A lone tryptophan sits among the tyrosines, leucines and charged side chains of a helical site on the target, an LprI-like (lysozyme inhibitor) N-terminal domain-containing protein from an unclassified Sphingomonas. The binder is a nanobody, numbered sequentially along its chain. All structures and shifts in binding here are computed, and none has been measured.

Target: MIGVVAIVLAQVGGMPPNTCANPLDQSTMTRCAYEDYDKADAQLNAQWRRTLARRRDLDKANPMDGAPTYMAALTAAQRAWIAYRDAQCAVEGQEMRGGSGEPMIAGQCLARLTRERTAYLKRVEHE

Starting nanobody: QVQLVESGGGLVQPGRSLRLSCAASGYAFGVNPIAWYRQAPGKQRELVASISALSKTDYADSVKGRFTISRDNGKNTVYLQMNSLKPEDTAVYYCNVYSDIYWGQGTQVTVSS

This is the structural model for those sequences.
Amino acid sequence: MIGVVAIVLAQVGGMPPNTCANPLDQSTMTRCAYEDYDKADAQLNAQWRRTLARRRDLDKANPMDGAPTYMAALTAAQRAWIAYRDAQCAVEGQEMRGGSGEPMIAGQCLARLTRERTAYLKRVEHE
Amino acid sequence: QVQLVESGGGLVQPGRSLRLSCAASGYAFGVNPIAWYRQAPGKQRELVASISALSKTDYADSVKGRFTISRDNGKNTVYLQMNSLKPEDTAVYYCNVYSDIYWGQGTQVTVSS
């Protein structure tokens, strides 16, 4: 009861913190989207190294003349996926073209698609 | 297709400075993290510095306070300013995007009296 009254009075008398837990303006929302993308990218890179190492082990165990290696095939798929992700997120950002929300939407898309790819690569590692 | 071209390497005396450049093409430069790696003779490639989409930087302990990574999105270029160079910094320096996916050819840095 007392905490509720104090919170209401503090909100009337001062501005709450402008944080990623409670963003108060578009520039903070955009910053938070790219901080989230930075985290997703770091997770992808760590998973990529593990999955590629597994593919290297499969290639050592299954040498095959004249066919794409497991590493080469996965690398080609990752390059195609990177191109797709960046283009798709530009498309999603264009929902807000010219507005302050455009980079936020693009950043949220980058984080989302990057985490989806990480989950896929984690499955590939254990197959 | 992505191309990365490193430049700015050379032979310098200890304590001197060099600035490396990585020019990128065919890439959505401003939204993606970029990193510098180095490989000394007989050693594995190691991360030196990275810069995020929001220009947040990170450095290997061995170069903190001496090296600075920066980006110029208008020129699609990432820089590595290397101050107070030591013989231990002798290596081929590579820029990299998307982890191990796209690499440049590398530029040689040699620090020797």

At the start, CDR1 lies against the target's Tyr37, Asp41, Arg85, Asp86 and Leu110, while CDR2 meets its Arg31, Tyr34 and Asp38. CDR3 covers the region around that tryptophan, Trp48, including target Asn45, Arg79 and Ile82.

Round 1 brings Pro33Ala + Leu54Met, and computed binding goes up. In CDR2, the leucine lies against target Arg31 and Tyr34, whereas the more flexible methionine runs along Tyr34, Glu35 and Asp38. In CDR1, alanine gives up most of the proline's contact with target Asp41, and the binder's Tyr98 moves its hydrogen bond there from target Asp86. Either mutation could be responsible, and both enter the working design.

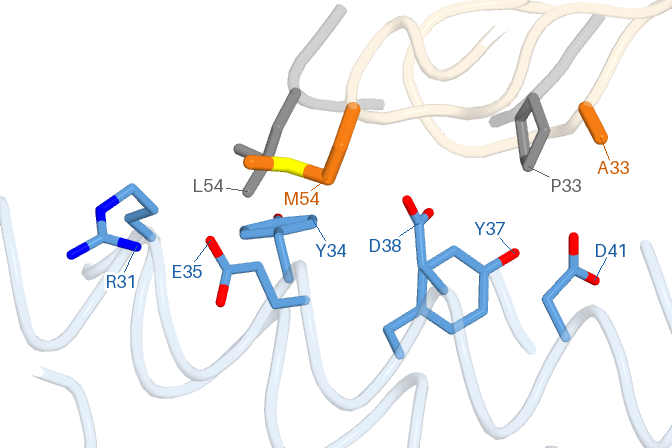
Leu54Met and Pro33Ala, with old side chains gray, new ones orange and target residues, including Tyr34, Asp38 and Asp41, blue. Throughout, dashed lines are the polar contacts of just the one model drawn; a bond that most other predictions lack is treated as absent in the text.

Round 2, Val31Trp + Ala53Tyr, gives a predicted gain. The valine in CDR1 packs only against target Leu110. Tryptophan keeps the backbone hydrogen bond to target Tyr37 and spreads over Tyr34, Tyr37, Asp86, Ala106 and Leu110. In CDR2, an alanine that merely grazes the target becomes a ring resting on target Tyr34. Covering more of this aromatic and aliphatic surface probably helps, and the pair is carried forward.

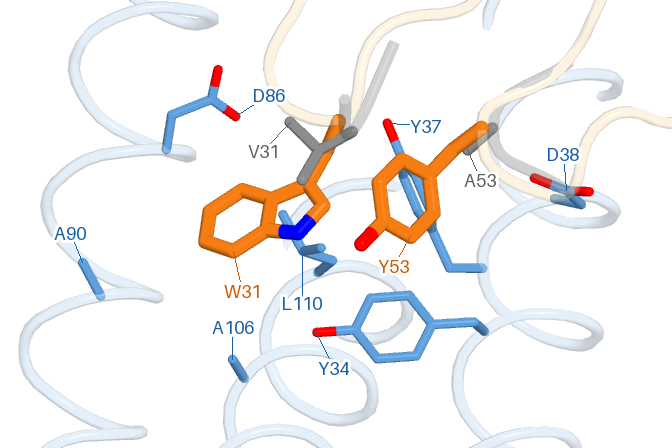
Val31Trp and Ala53Tyr with target Tyr34, Tyr37, Asp86 and Leu110.

With Tyr53Val + Ser99Ala in round 3, computed binding goes down. Ala99 in CDR3 settles against target Asn45 and bonds through its backbone to Trp48, both of which the serine only brushes. Position 53, however, leaves target Tyr34 for Tyr37 and Asp38. The binder's Trp31 also loses its packing on both target tyrosines, and its Asn32 no longer bonds to target Arg85. This loosening of CDR1 may outweigh the new contacts, and neither mutation is kept.

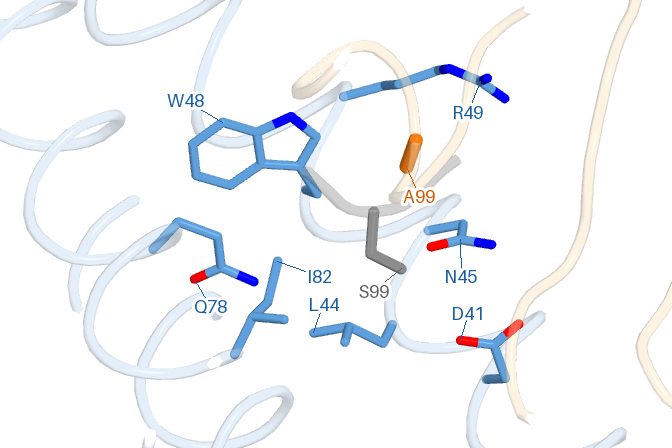
Ser99Ala beside target Asn45, Trp48, Arg49 and Gln78.

Tyr53Asp + Asp100Glu, in round 4, produces a large predicted loss. The variant cannot be placed reliably, so its contacts are unknown. In the working design, Tyr53 rests on target Tyr34 and Asp100 in CDR3 hardly reaches target Thr75. Replacing the ring with a carboxylate near the target's acidic Glu35 and Asp38 is one plausible cause.

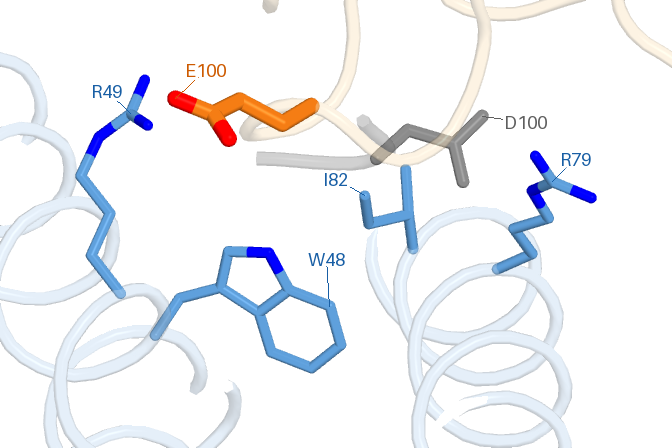
Asp100Glu, laid onto the earlier design's pose, with target Trp48, Arg49, Arg79 and Ile82.

Round 5 tries Tyr53Leu + Tyr102Val, which is inferior by the score. Leu53 still touches target Tyr34 and adds Tyr37, while Val102 in CDR3 lies against target Arg79 just as the tyrosine does. The contacts do not explain the drop, and both binder tyrosines stay.

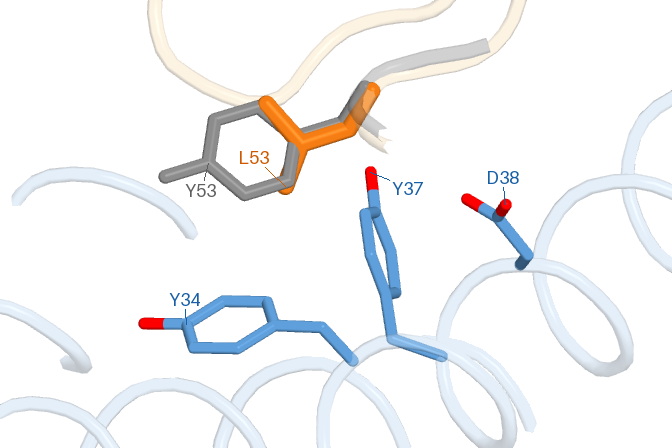
Tyr53Leu with target Tyr34, Tyr37 and Asp38.

In round 6, Trp31Val + Met54Leu restores two starting residues, and the predicted effect is negative. Val31 holds on to target Tyr37 and Leu110 but falls short of Tyr34, Asp86 and Ala106. Leu54 keeps the methionine's contacts with target Tyr34 and Asp38 and adds Glu35. The smaller footprint at 31 therefore looks the likelier cause, though it is not tested alone.

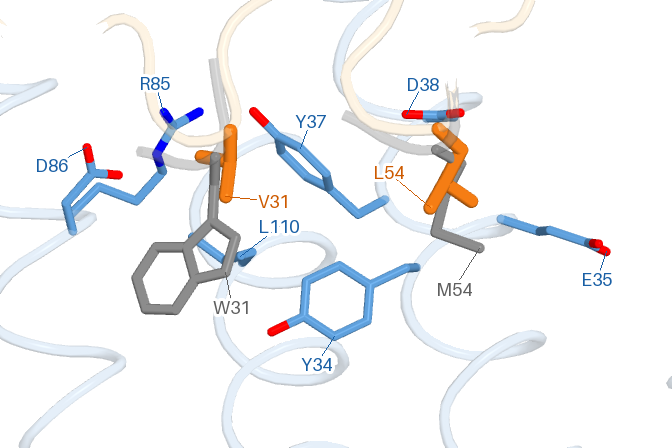
Trp31Val and Met54Leu among target Tyr34, Tyr37, Asp38, Asp86 and Leu110.

Round 7 introduces Met54Val + Ile101Tyr, and computed binding falls sharply. No dependable model of the complex emerges. Valine may be too short to follow Met54 along target Tyr34 and Asp38, or tyrosine may fit poorly where Ile101 of CDR3 meets target Trp48. Both are discarded.

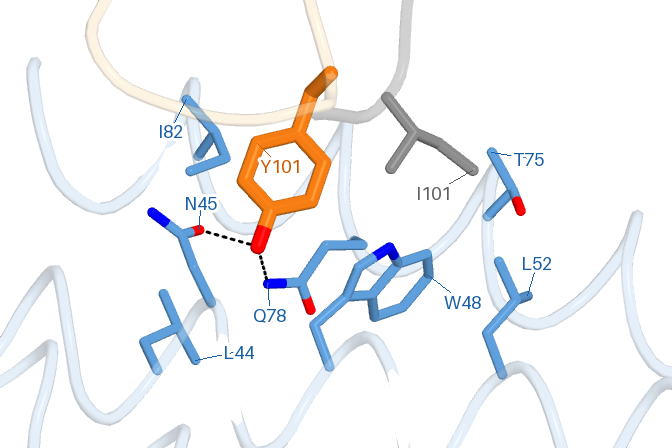
Ile101Tyr with target Trp48, Leu52, Gln78 and Ile82.

Tyr98Leu + Ile101Leu, in round 8, leaves predicted binding about level. Leu98 takes over the tyrosine's contact with target Asn45, and Leu101 stays on target Trp48 with a backbone hydrogen bond to Arg79. Position 98 apparently can do without a ring, but the working design remains as it is.

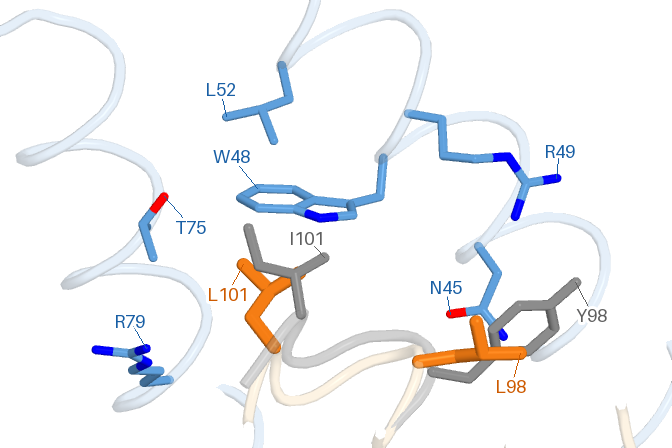
Ile101Leu and Tyr98Leu near target Asn45, Trp48 and Arg79.

For round 9 the mutations are Trp31Ile + Ile101Val, and the result is a predicted loss. Of the target patch under the tryptophan, isoleucine retains only Leu110, and the backbone bond to target Tyr37 disappears. Val101 keeps target Trp48 and adds Gln78 and a backbone bond to Arg79. Again the contacts suggest that a small hydrophobic residue cannot replace the broad indole.

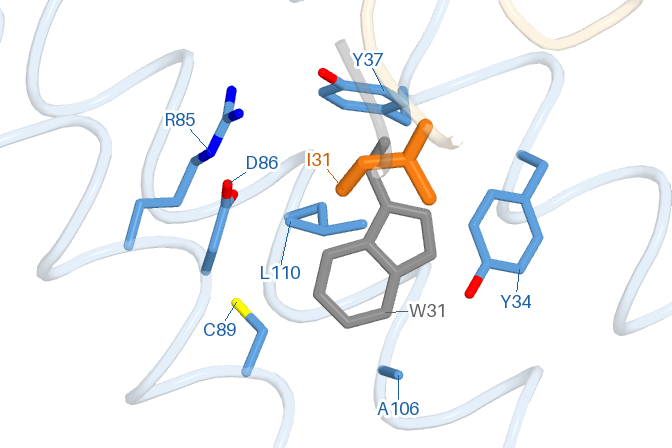
Trp31Ile with target Tyr34, Tyr37, Asp86 and Leu110.

Round 10 pairs Tyr53Lys + Asp100Asn, with a strongly negative predicted effect. There is no trustworthy pose to inspect. The pair removes the ring on target Tyr34 and neutralizes an aspartate that only skims target Thr75. Since either charge at 53 accompanies a steep drop, repulsion alone is a poor explanation. Both this round and round 4 give up Tyr53 and Asp100, and either could matter.

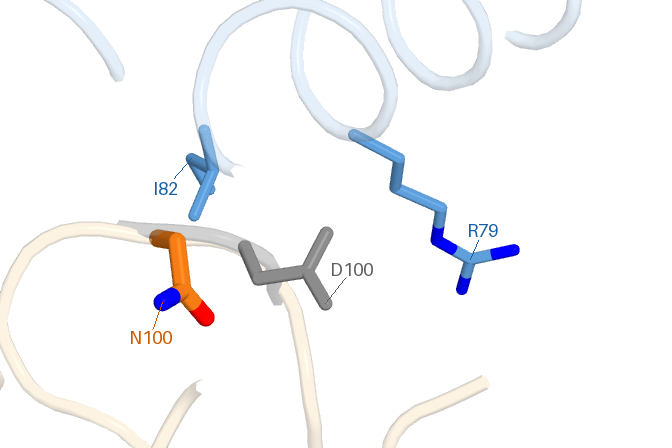
Asp100Asn beside target Arg79 and Ile82.

Met54Asn + Ile101Val, in round 11, is inferior to the working design by the score. The shorter, polar Asn54 keeps target Tyr34 but loses Asp38. Val101 extends its contacts from target Trp48 to Gln78, Arg79 and Ile82, yet the pair is no better for it. The methionine's reach may be missed, although Val101 appears in round 9 too and could share the blame.

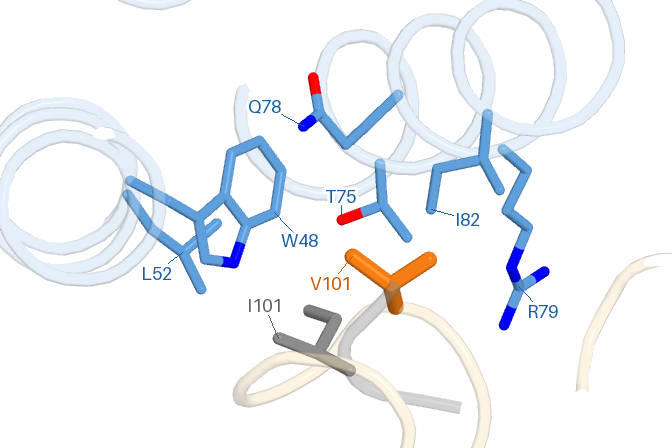
Ile101Val among target Trp48, Gln78, Arg79 and Ile82.

Round 12 makes Tyr98Met + Ser99Ala, and the predicted effect is positive. Methionine preserves the packing on target Asn45. Where the serine makes only glancing contact, the backbone of Ala99 hydrogen-bonds to target Asn45 and Gln78, and the binder's Ile101 slides from target Trp48 to Leu52. CDR3 seems to reseat with its main chain facing the target's amide side chains. Ser99Ala is also part of the loss in round 3, so the credit stays with the pair, which joins the working design.

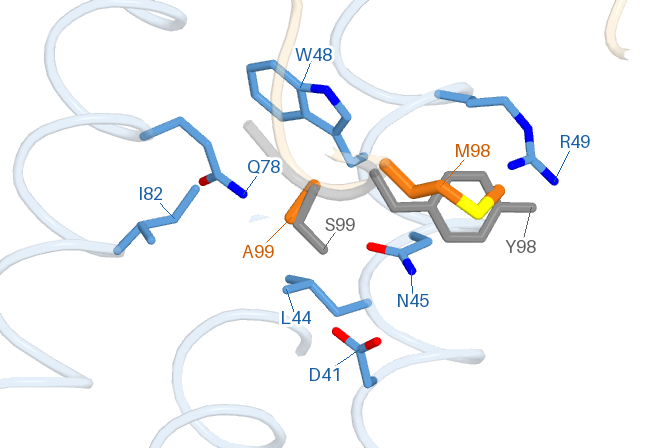
Tyr98Met and Ser99Ala with target Asn45, Trp48 and Gln78.

In round 13, Ser52Arg + Ile101Trp sends computed binding far down. Ser52 in CDR2 hydrogen-bonds to target Asp38, while the arginine forms salt bridges with Asp38 and Asp41. Position 101 leaves target Leu52 for Gln78 and Ile82. The whole nanobody shifts, taking Met54 off target Asp38, and Met98 and Ala99 off target Asn45. Making room for the two bulky residues seems to cost more than the salt bridges return.

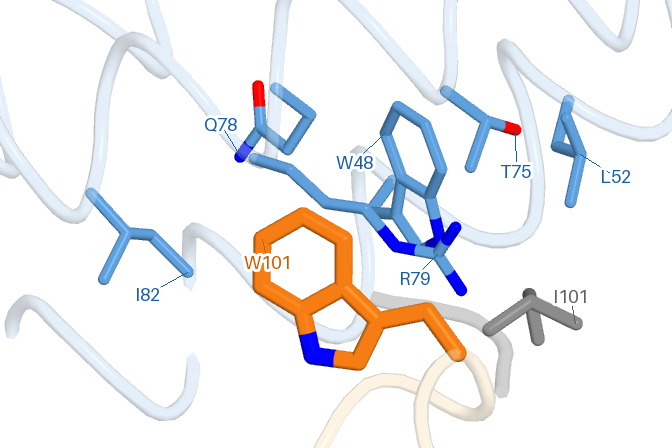
Ile101Trp with target Leu52, Gln78, Arg79 and Ile82.

Round 14, Ser52Arg + Tyr53Val, yields a predicted loss. Arginine turns the hydrogen bond to target Asp38 into a salt bridge, and position 53 trades target Tyr34 for Tyr37, Asp38 and Asp41. Meanwhile the binder's Trp31 stops packing against target Tyr37, and its Met98 leaves target Asn45. Matching the charge apparently does not make up for the disturbed packing.

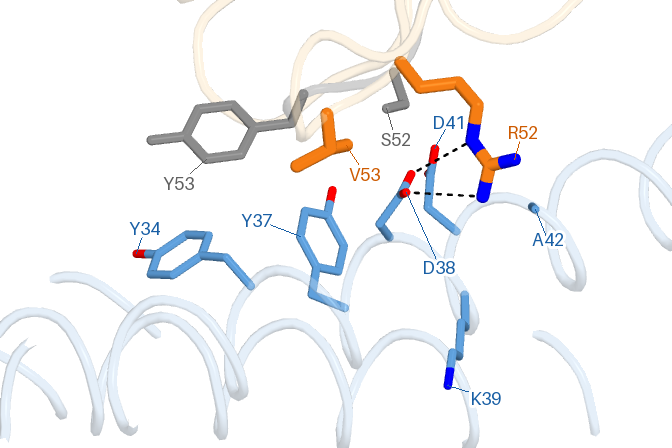
Tyr53Val and Ser52Arg near target Tyr34, Tyr37, Asp38 and Asp41.

Asn32Arg + Ser52Arg follows in round 15 and is far inferior by the score. The binder's Asn32 and Ser52 make short-reach hydrogen bonds to target Arg85 and Asp38, respectively. The variant has no reliable placement, so crowding, or repulsion between Arg32 and target Arg85, remains a guess.

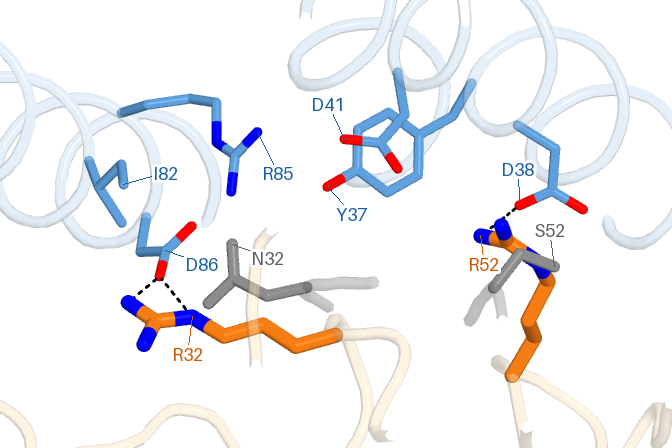
Asn32Arg and Ser52Arg with target Asp38, Asp41, Arg85 and Asp86.

Round 16 tests Trp31Ile + Ile101Trp, and computed binding drops. This time Ile31 keeps target Tyr37, Asp86 and Leu110, but it misses Tyr34, as every smaller residue tried here does. Trp101 lies on target Leu52 and Met71 and lacks the isoleucine's backbone bond to Arg79. Either change could account for the result, and neither is kept.

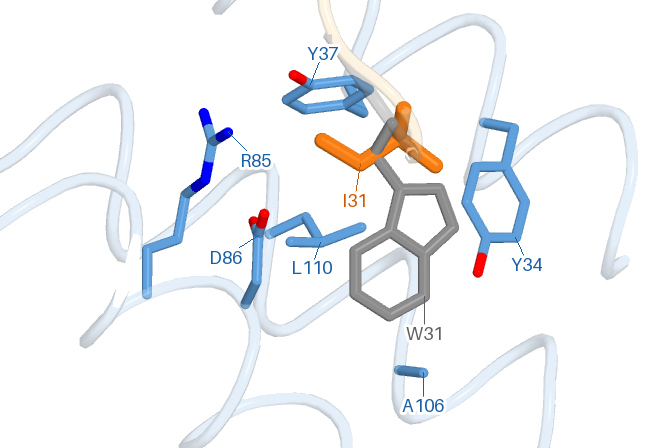
Trp31Ile beside target Tyr34, Tyr37, Asp86 and Leu110.

The best design overall comes from round 12 and carries Val31Trp + Pro33Ala + Ala53Tyr + Leu54Met + Tyr98Met + Ser99Ala. Its predicted binding is far better than that of the starting nanobody, with moderate confidence in the modelled interface.

Final nanobody: QVQLVESGGGLVQPGRSLRLSCAASGYAFGWNAIAWYRQAPGKQRELVASISYMSKTDYADSVKGRFTISRDNGKNTVYLQMNSLKPEDTAVYYCNVMADIYWGQGTQVTVSS

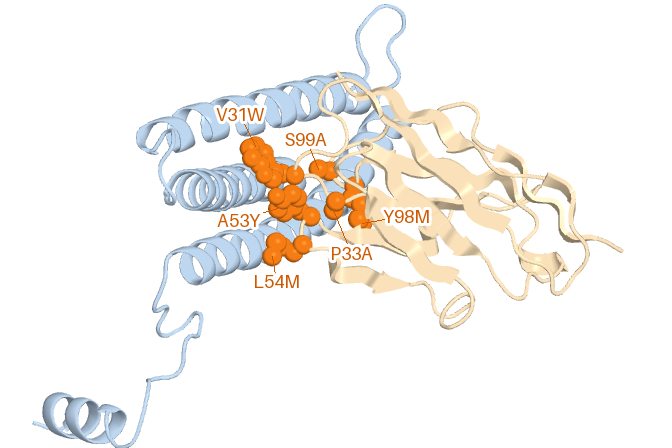
The final complex, with the target pale blue, the binder pale orange and side chains that differ from the start as orange spheres.

The predictions favor a binder that covers the target's Tyr34 and its surroundings with large side chains: a tryptophan at 31 that also spans target Tyr37, Asp86 and Leu110, a tyrosine at 53, and a flexible methionine at 54 that reaches target Asp38. Beside these they favor small polar residues, with Asn32 and Ser52 bonding to target Arg85 and Asp38. In CDR3, Met98 with Ala99 suits the surface at target Asn45 and Gln78. A medium aliphatic residue fits at 101, flanked by Asp100 in a salt bridge with target Arg79 and Tyr102 packed and hydrogen-bonded against the same arginine.

Because the mutations all come in pairs, each preference is an inference. With that caveat, the predictions argue against shrinking 31 or 54, replacing the ring at 53 (especially with a charge while also altering Asp100), putting a bulky aromatic at 101, or placing arginine at 52, however inviting the target's aspartates look.